The target is an OmpA family protein from Pseudenhygromyxa sp. WMMC2535.

Target sequence: MQVTAVVVDAGIIEACGIQSNNAYFDYDSAKLDPATRALLSEIADCFDDGPLAGEGLELIGHADPRGSDEYNLELGESRAQSVARVLIANGMSPTHVEVESQGEALAHEDPERWPEDRRVDVRLGS

Starting nanobody, numbered sequentially: QVQLVESGGGLVQVGGSLRLSCVVSGSVSNIVSVGWYRQAPGKRREMVADIFSDGYTFYAGSVKGRFTISRDNAKKTSYLQMNNVKPEDTGVYYCRLASDDTYWGQGTQVTVSS

Here is the predicted structure of the unmutated complex.
């Protein structure tokens, strides 16, 4: 089963005091593993009533290059939505969570790097 | 004016069942989810269950298999069915509406007694 990485921006890691920016989940958000849920809960707490309270965040979904552009754009969005649902369920306002997808646009040609392409980036919103 | 009105709280014996209701009144746009949260004495408020407009449901690990969230969109109502309740389920239960704005109900007390 291929897994999706959750990659948290350094600014969020530092402000929220997060120990690790590497977490993984399968495509189905109902099966997010405990470490990924814990990471997202920490992020949600930080943005809800912690150091980044009142700030927004941006979720950008990505895919490796296998499949059509349209399929991968939808896959990236689905991945980002799965992360968004966990954040919202843990207290974040939907208006503070932006979901985007880049699909395969930034994917690597080298198949050994495709695990890096299967990710959701978590960034501070503008 | 958007209002969330919880009902169904009260005293319940360990192992018993209770059904909470949350009725949403007023005009609300872009509903994303309706959820139930609780705050036990001496603890932070925690998510209990959340149901998203697309049907996804989330549960806290401590209630999974015992509690069921559902909704009736025609009645603008969310339900939390609490089965096999335990003493640690005691707390004030809040309904939350996640939309363009976040709305909270006033809370309803659930007390589990032995």
């Amino acid at each position: 089963m291929q897994v999706t990485a959750v990659v948290v921006d350094a600014g969020i890691i530092e402000a929220c005091g997060i120990q690790s920016n590497n977490a993984y989940f399968d495509y189905d958000s109902a099966k997010l593993d405990p470490a990924t849920r814990a990471l997202l809960s920490e992020i949600a707490d930080c943005f809800d009533d912690g150091p980044l309270a009142g700030e927004g965040l941006e979720l950008i979904g990505h895919a490796d290059p296998r499949g059509s552009d349209e399929y991968n754009l939808e896959l990236g969005e689905s991945r980002a939505q799965s992360v968004a649902r966990v954040l919202i369920a843990n207290g974040m306002s939907p208006t503070h969570v932006e979901v985007e997808s880049q699909g395969e646009a930034l994917a690597h040609e080298d198949p050994e790097r495709w695990p890096e392409d299967r990710r959701v980036d978590v960034r501070l919103g503008s | 004016q958007v209002q969330l009105v919880e009902s169904g709280g009260g005293l319940v014996q360990v192992g018993g069942s209770l059904r909470l209701s949350c009725v949403v009144s007023g005009s609300v746009s872009n509903i994303v989810s309706v959820g139930w949260y609780r705050q036990a004495p001496g603890k932070r408020r925690e998510m209990v269950a959340d149901i998203f407009s697309d049907g996804y449901t989330f549960y806290a690990g401590s209630v999974k298999g015992r509690f069921t969230i559902s909704r009736d969109n025609a009645k603008k109502t969310s339900y939390l069915q609490m089965n096999n309740v335990k003493p640690e389920d005691t707390g004030v239960y809040y309904c939350r509406l996640a939309s363009d704005d976040t709305y909270w109900g006033q809370g309803t007390q659930v007390t589990v007694s032995s």

All structures and binding effects described here are computed, not measured.

## Trial 1: Three CDR2 positions

Phe52Tyr, Asp54Glu and Tyr56Glu alter three binder residues that meet target Arg85: Asp54 forms a salt bridge, both rings pack against it, and Phe52 also touches Ile88 and Ala89. With these in place, predicted engagement is far worse than for the starting design, the initial baseline. No reliable pose emerges, and no single replacement can be blamed.

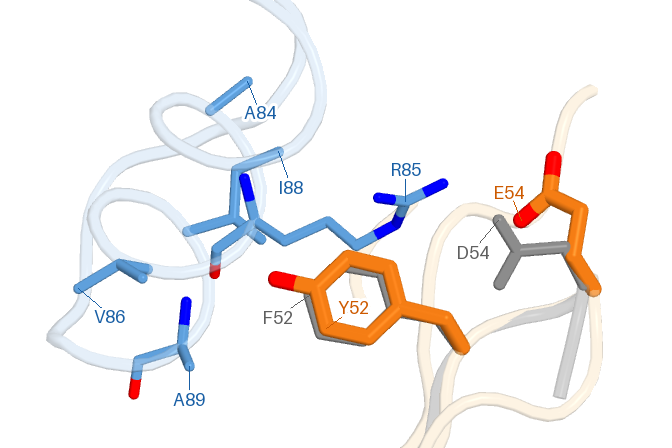
Phe52Tyr and Asp54Glu overlaid on the earlier pose near Arg85, Ile88 and Ala89, with old side chains gray, new ones orange and target residues blue. These views use one predicted model apiece and draw its polar contacts as dashes; the text goes by what most predictions agree on, which may be fewer bonds.

## Trial 2: Positions 32 and 54

Val32Phe enlarges a CDR1 residue resting on target Ile88 and Pro94, while Asp54Glu lengthens Arg85's partner. The prediction is weakened binding. The pose is uncertain, so either the bulk or the added reach could be responsible.

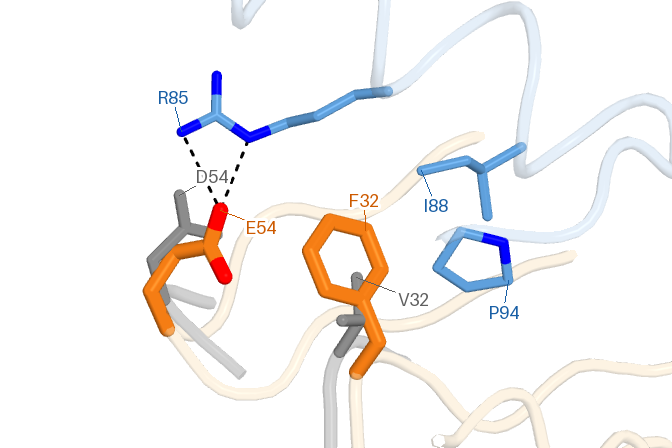
Val32Phe and Asp54Glu with target Arg85, Ile88 and Pro94.

## Trial 3: Positions 96 and 102

Arg96His and Thr102Ser alter CDR3, where Arg96 hydrogen-bonds to the target backbone at Ile88, Gly91 and Met92, and Thr102 grazes Ser93 and Pro94. In their presence, modelled binding is greatly diminished. The complex is poorly defined; histidine plausibly cannot match arginine's reach, though its effect is not isolated.

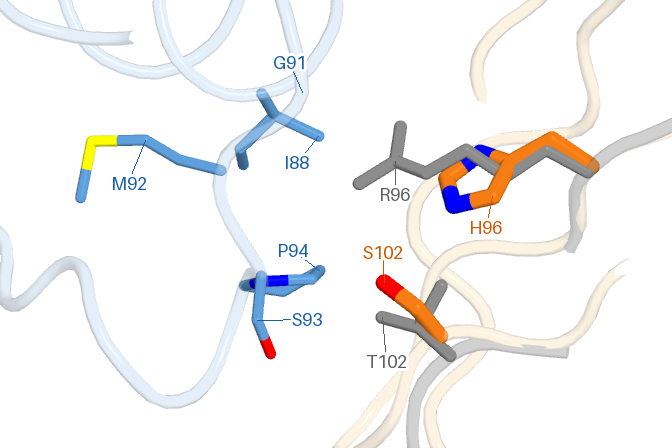
Arg96His and Thr102Ser overlaid on the earlier pose near target Ile88 and Gly91 through Pro94.

## Trial 4: Position 54

Asp54Ser removes the carboxylate paired with target Arg85. With serine in place, the target is predicted to be engaged far more weakly. No dependable pose remains, suggesting that the salt bridge anchors the binder.

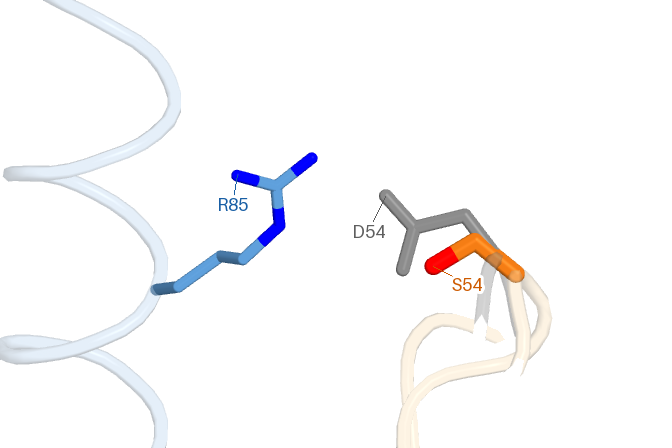
Asp54Ser overlaid on the earlier pose beside target Arg85.

## Trial 5: Positions 58 and 98

Phe58Leu replaces a ring lying on target Arg85, Val86 and Ala89, and Ala98Ser a methyl group on Pro94. The computed verdict is much weaker binding. Both reduce nonpolar surface, but the unresolved pose leaves the cause open.

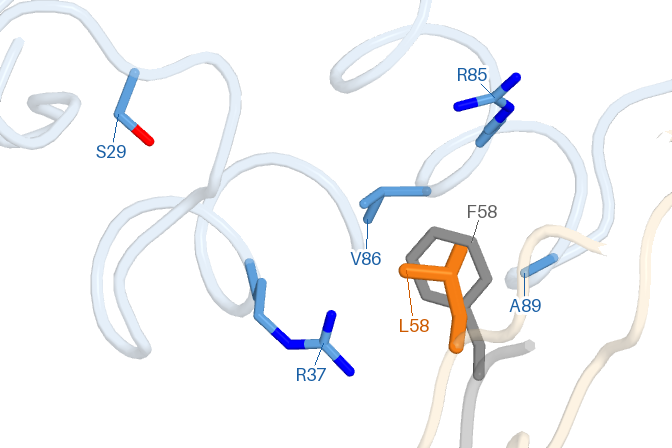
Phe58Leu with target Arg37, Arg85, Val86 and Ala89.

## Trial 6: Position 50

Asp50Asn neutralizes a side chain packed against target Ala89. In its presence, predicted binding is enhanced, and this becomes the baseline.

Asn50 keeps that contact. Binder Tyr37 and Met47 gain packing on Ala89 as Phe52 loses it, and Phe58 trades target Arg85 for Arg37. The likely benefit is avoiding a buried charge beside a methyl group.

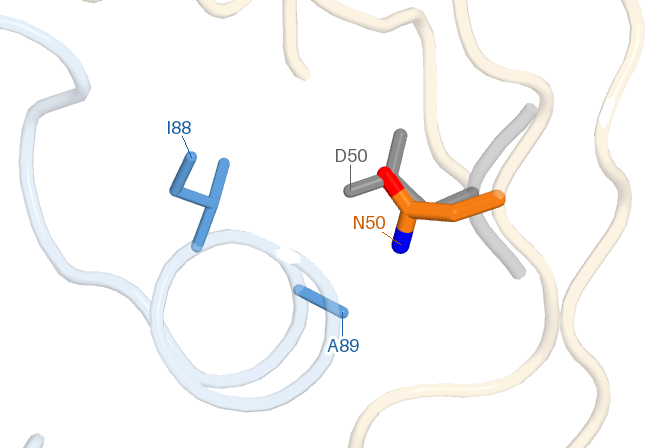
Asp50Asn with target Ile88 and Ala89.

## Trial 7: Positions 54, 99 and 100

Asp54Asn neutralizes the partner of target Arg85, while Ser99Ala and Asp100Ser alter residues skimming Thr95 and, for Ser99, Pro94. With these in place, modelled engagement is far worse. No trustworthy pose results. The lost salt bridge is the natural suspect, as in trial 4.

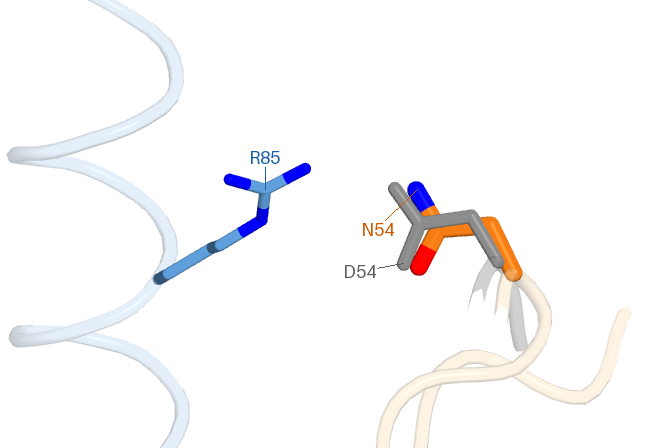
Asp54Asn overlaid on the earlier pose beside target Arg85.

## Trial 8: Positions 53 and 58

Ser53Thr changes a residue without steady target contact, and Phe58Glu replaces a ring now touching target Leu32, Arg37, Val86 and Ala89. The prediction is improved binding, and both are carried forward.

Glu58 forms a salt bridge with Arg37 while still packing on Ala89; Thr53 makes no lasting contact. Charge pairing probably outweighs the lost ring, although neither replacement is tested alone.

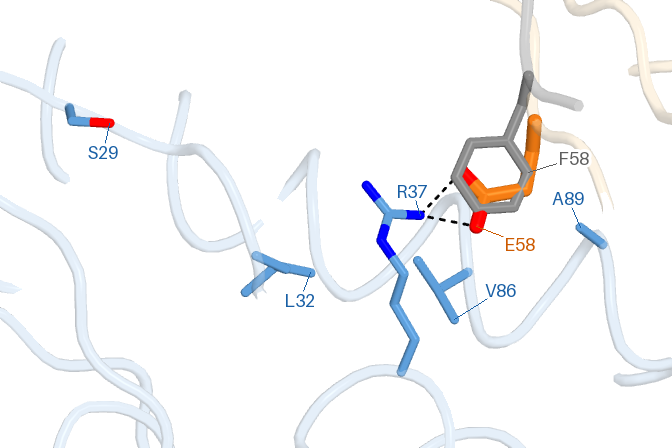
Phe58Glu with target Leu32, Arg37, Val86 and Ala89.

## Trial 9: Position 98

Ala98Ser adds a hydroxyl where the binder packs on target Pro94. In its presence, computed binding is diminished. Serine only brushes Ile88, Met92 and Pro94, a nonpolar patch that probably offers little return for stripping water from a hydroxyl.

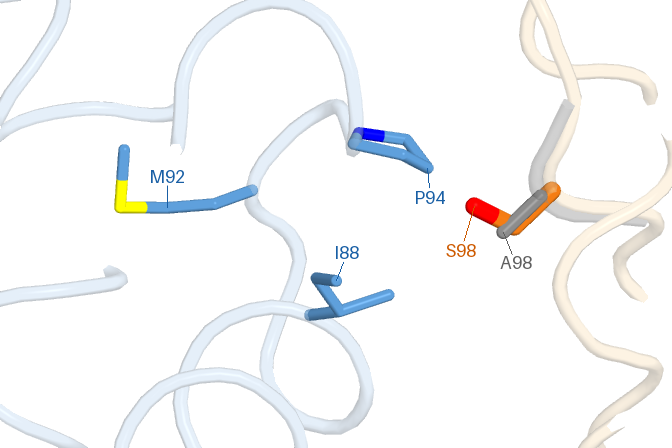
Ala98Ser with target Ile88, Met92 and Pro94.

## Trial 10: Position 100

Asp100Leu replaces an acid that just reaches target Thr95. With leucine in place, predicted engagement is far poorer. Leu100 merely grazes Ser93 and Thr95, and binder Asn50 loses a hydrogen bond it makes to the Ala89 backbone in the current baseline. These changes do not clearly explain so large a drop.

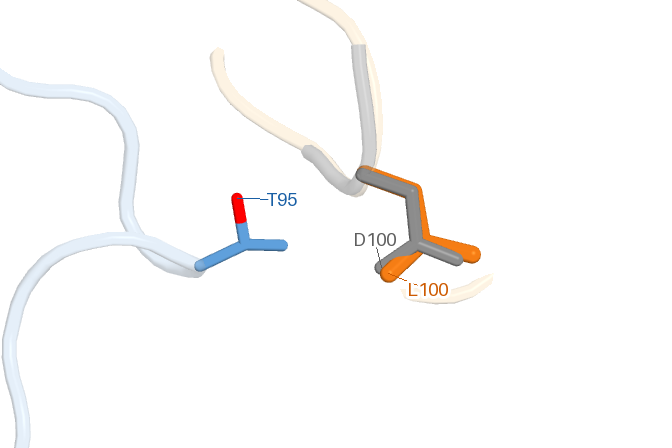
Asp100Leu beside target Thr95.

## Trial 11: Position 33

Ser33Arg puts a long, charged side chain where serine lightly touches target Ile88. The modelled result is sharply weakened binding. The pose becomes unreliable, perhaps because arginine lacks room against the target helix.

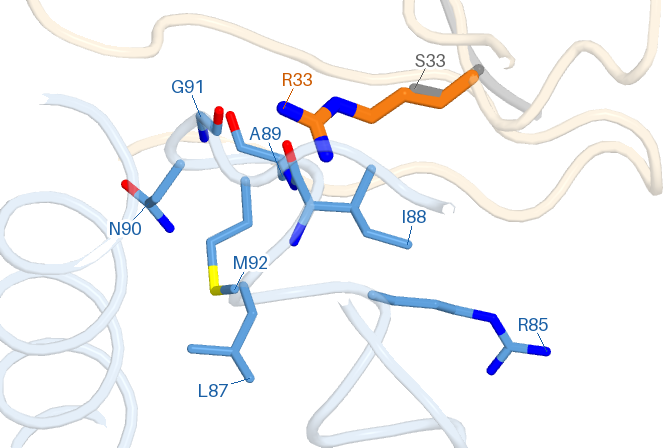
Ser33Arg overlaid on the earlier pose near target Arg85 and Leu87 through Met92.

## Trial 12: Position 52

Phe52Met replaces a ring that, in this baseline, covers target Arg85, Ile88 and Ala89. In its presence, binding is predicted to diminish. Methionine retains Arg85 and Ile88 but misses Ala89, and binder Asn50 loses its backbone hydrogen bond. A flexible chain seems to cover this surface less well than a flat ring.

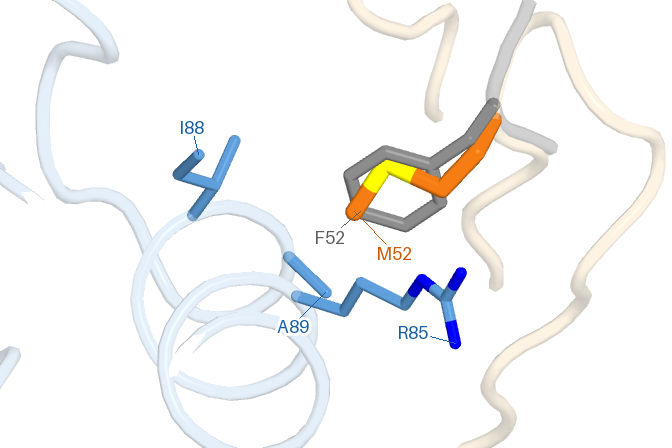
Phe52Met with target Arg85, Ile88 and Ala89.

## Trial 13: Positions 33, 50 and 56

Ser33Ala, Asn50Val and Tyr56Phe each remove a polar group. Ser33 brushes target Ile88, Asn50 packs on and hydrogen-bonds to Ala89, and Tyr56 lies against Arg85. With all three in place, the target is predicted to be better engaged, giving a new baseline.

Val50 and Phe56 preserve the packing, Ala33 has no steady contact, and binder Val32 leaves Ile88. Nonpolar contact at Ala89 may compensate for the lost hydrogen bond, but the gain belongs to the set.

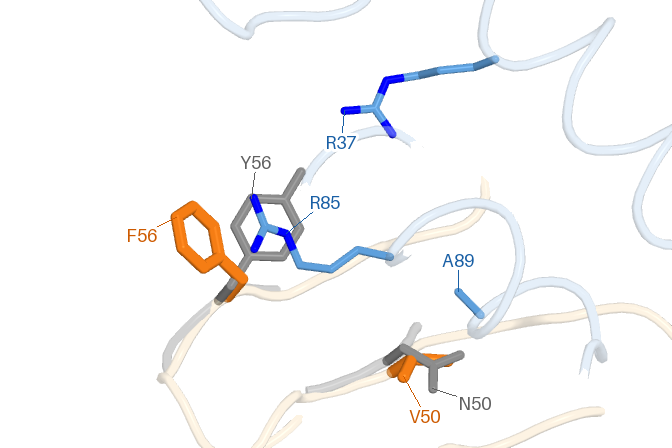
Tyr56Phe and Asn50Val with target Arg37, Arg85 and Ala89.

## Trial 14: Position 96

Arg96Glu reverses the charge of the residue bonded to the target backbone at Ile88, Gly91 and Met92. The computed outcome is greatly weakened binding. Glutamate holds no steady contact. Carbonyl oxygens at a helix end welcome positively charged hydrogen-bond donors, which likely explains why an acid cannot substitute.

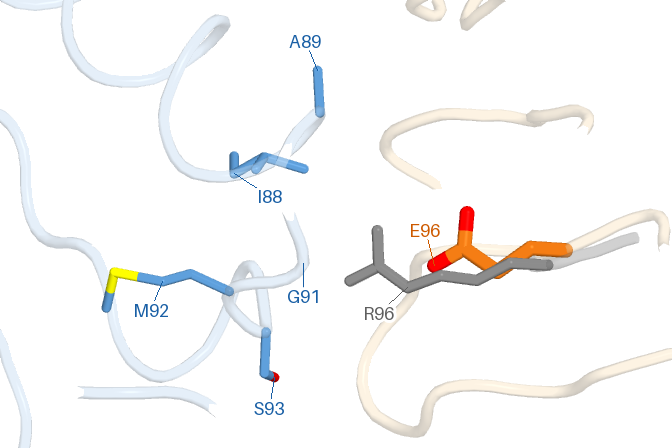
Arg96Glu with target Ile88, Ala89, Gly91, Met92 and Ser93.

## Trial 15: Positions 52, 56 and 96

Phe52Leu and Phe56Leu remove both rings from target Arg85, and Arg96Val removes the donor to the Ile88, Gly91 and Met92 backbone. In their presence, expected binding is severely diminished. No clear pose survives; losing Arg96 could suffice, judging from trial 14, so little is learned about the leucines.

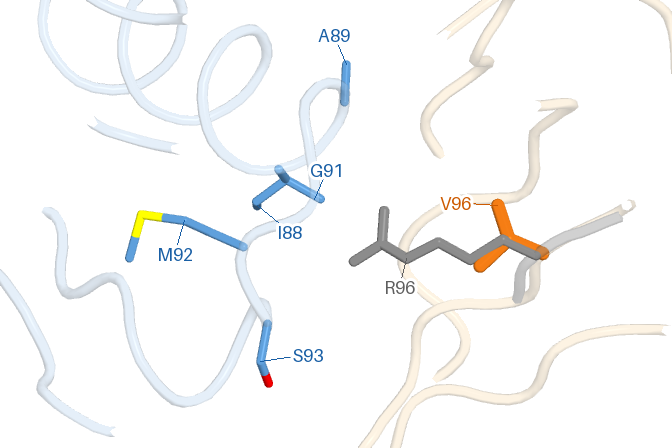
Arg96Val overlaid on the earlier pose near target Ile88, Gly91 and Met92.

## Trial 16: Positions 29, 50 and 56

Ser29Leu changes a residue with no regular target contact, while Val50Asp and Phe56Tyr restore the starting residues against target Ala89 and Arg85. With these in place, modelled engagement is far worse. Asp50 and Tyr56 keep those contacts, and Leu29 adds none. Burying a charge again is the likeliest cost, consistent with trial 6.

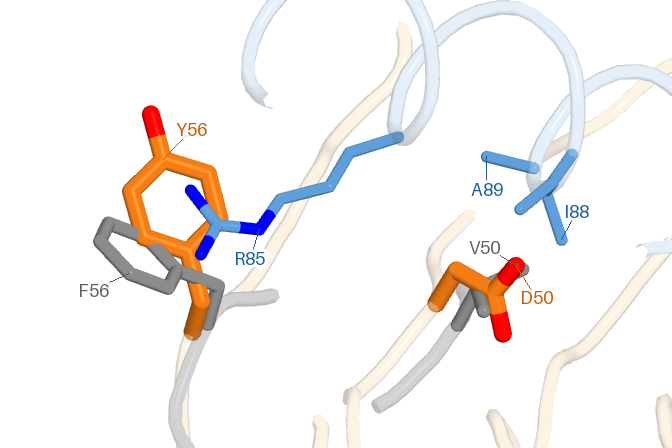
Phe56Tyr and Val50Asp with target Arg85, Ile88 and Ala89.

## Trial 17: Position 99

Ser99Ala removes a hydroxyl that skims target Ser93, Pro94 and Thr95. Predicted binding is essentially unchanged, and the baseline keeps serine. Alanine makes the same glancing contacts, so the hydroxyl appears dispensable.

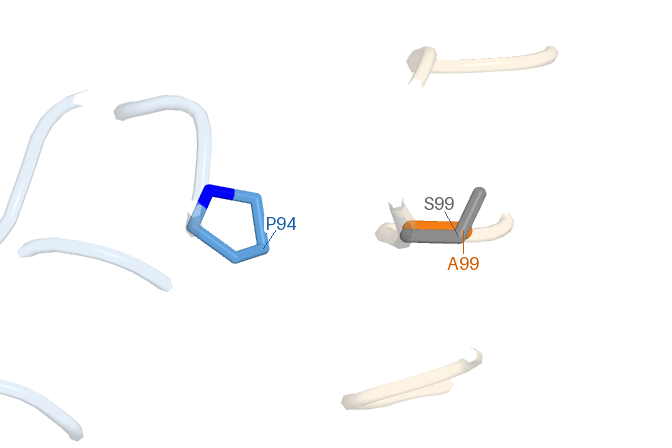
Ser99Ala beside target Pro94.

## Trial 18: Position 52

Phe52Tyr adds a hydroxyl to the ring on target Arg85, Ile88 and Ala89. In its presence, computed binding is greatly diminished. Tyrosine packs on Arg85 and hydrogen-bonds to its backbone, but loses Ile88 and Ala89, while binder Glu58 also leaves Ala89. The new bond apparently cannot repay the lost packing.

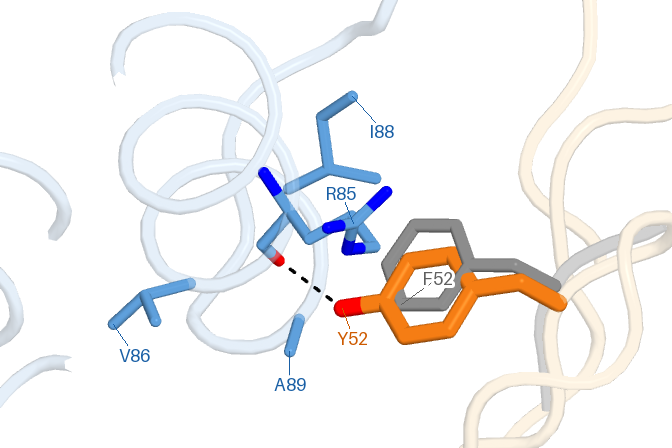
Phe52Tyr with target Arg85, Val86, Ile88 and Ala89.

## What the target wants

The best design comes from trial 13. It carries Ser33Ala, Asp50Val, Ser53Thr, Tyr56Phe and Phe58Glu, and is predicted to bind far better than the start, with a confidently modelled interface.

Final sequence: QVQLVESGGGLVQVGGSLRLSCVVSGSVSNIVAVGWYRQAPGKRREMVAVIFTDGFTEYAGSVKGRFTISRDNAKKTSYLQMNNVKPEDTGVYYCRLASDDTYWGQGTQVTVSS

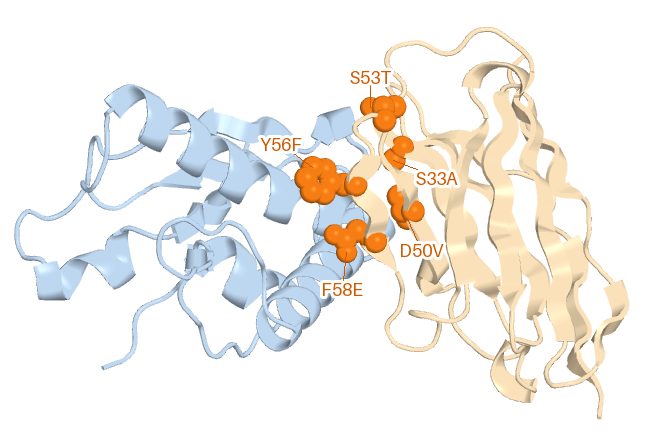
The final complex, with the target pale blue, the binder pale orange and side chains differing from the start as orange spheres.

The predictions favor nonpolar packing on the target helix around Ile88 and Ala89, flanked by matched charges. Binder position 50 is best uncharged, and position 52 prefers phenylalanine, with Phe56 sharing its contact on target Arg85. Binder Asp54 pairs with Arg85, Glu58 with target Arg37, and Arg96 bonds to the backbone where the helix turns into a loop. Small nonpolar Val32 and Ala98 rest on target Pro94. In the framework, left unvaried, Tyr37 bonds to the Ala89 backbone and Arg44 pairs with target Asp45 and Asp49.

The predictions disfavor replacing binder Asp54 or Arg96, burying an acid at 50, adding a hydroxyl at 52 or 98, and placing arginine at 33 or leucine at 100.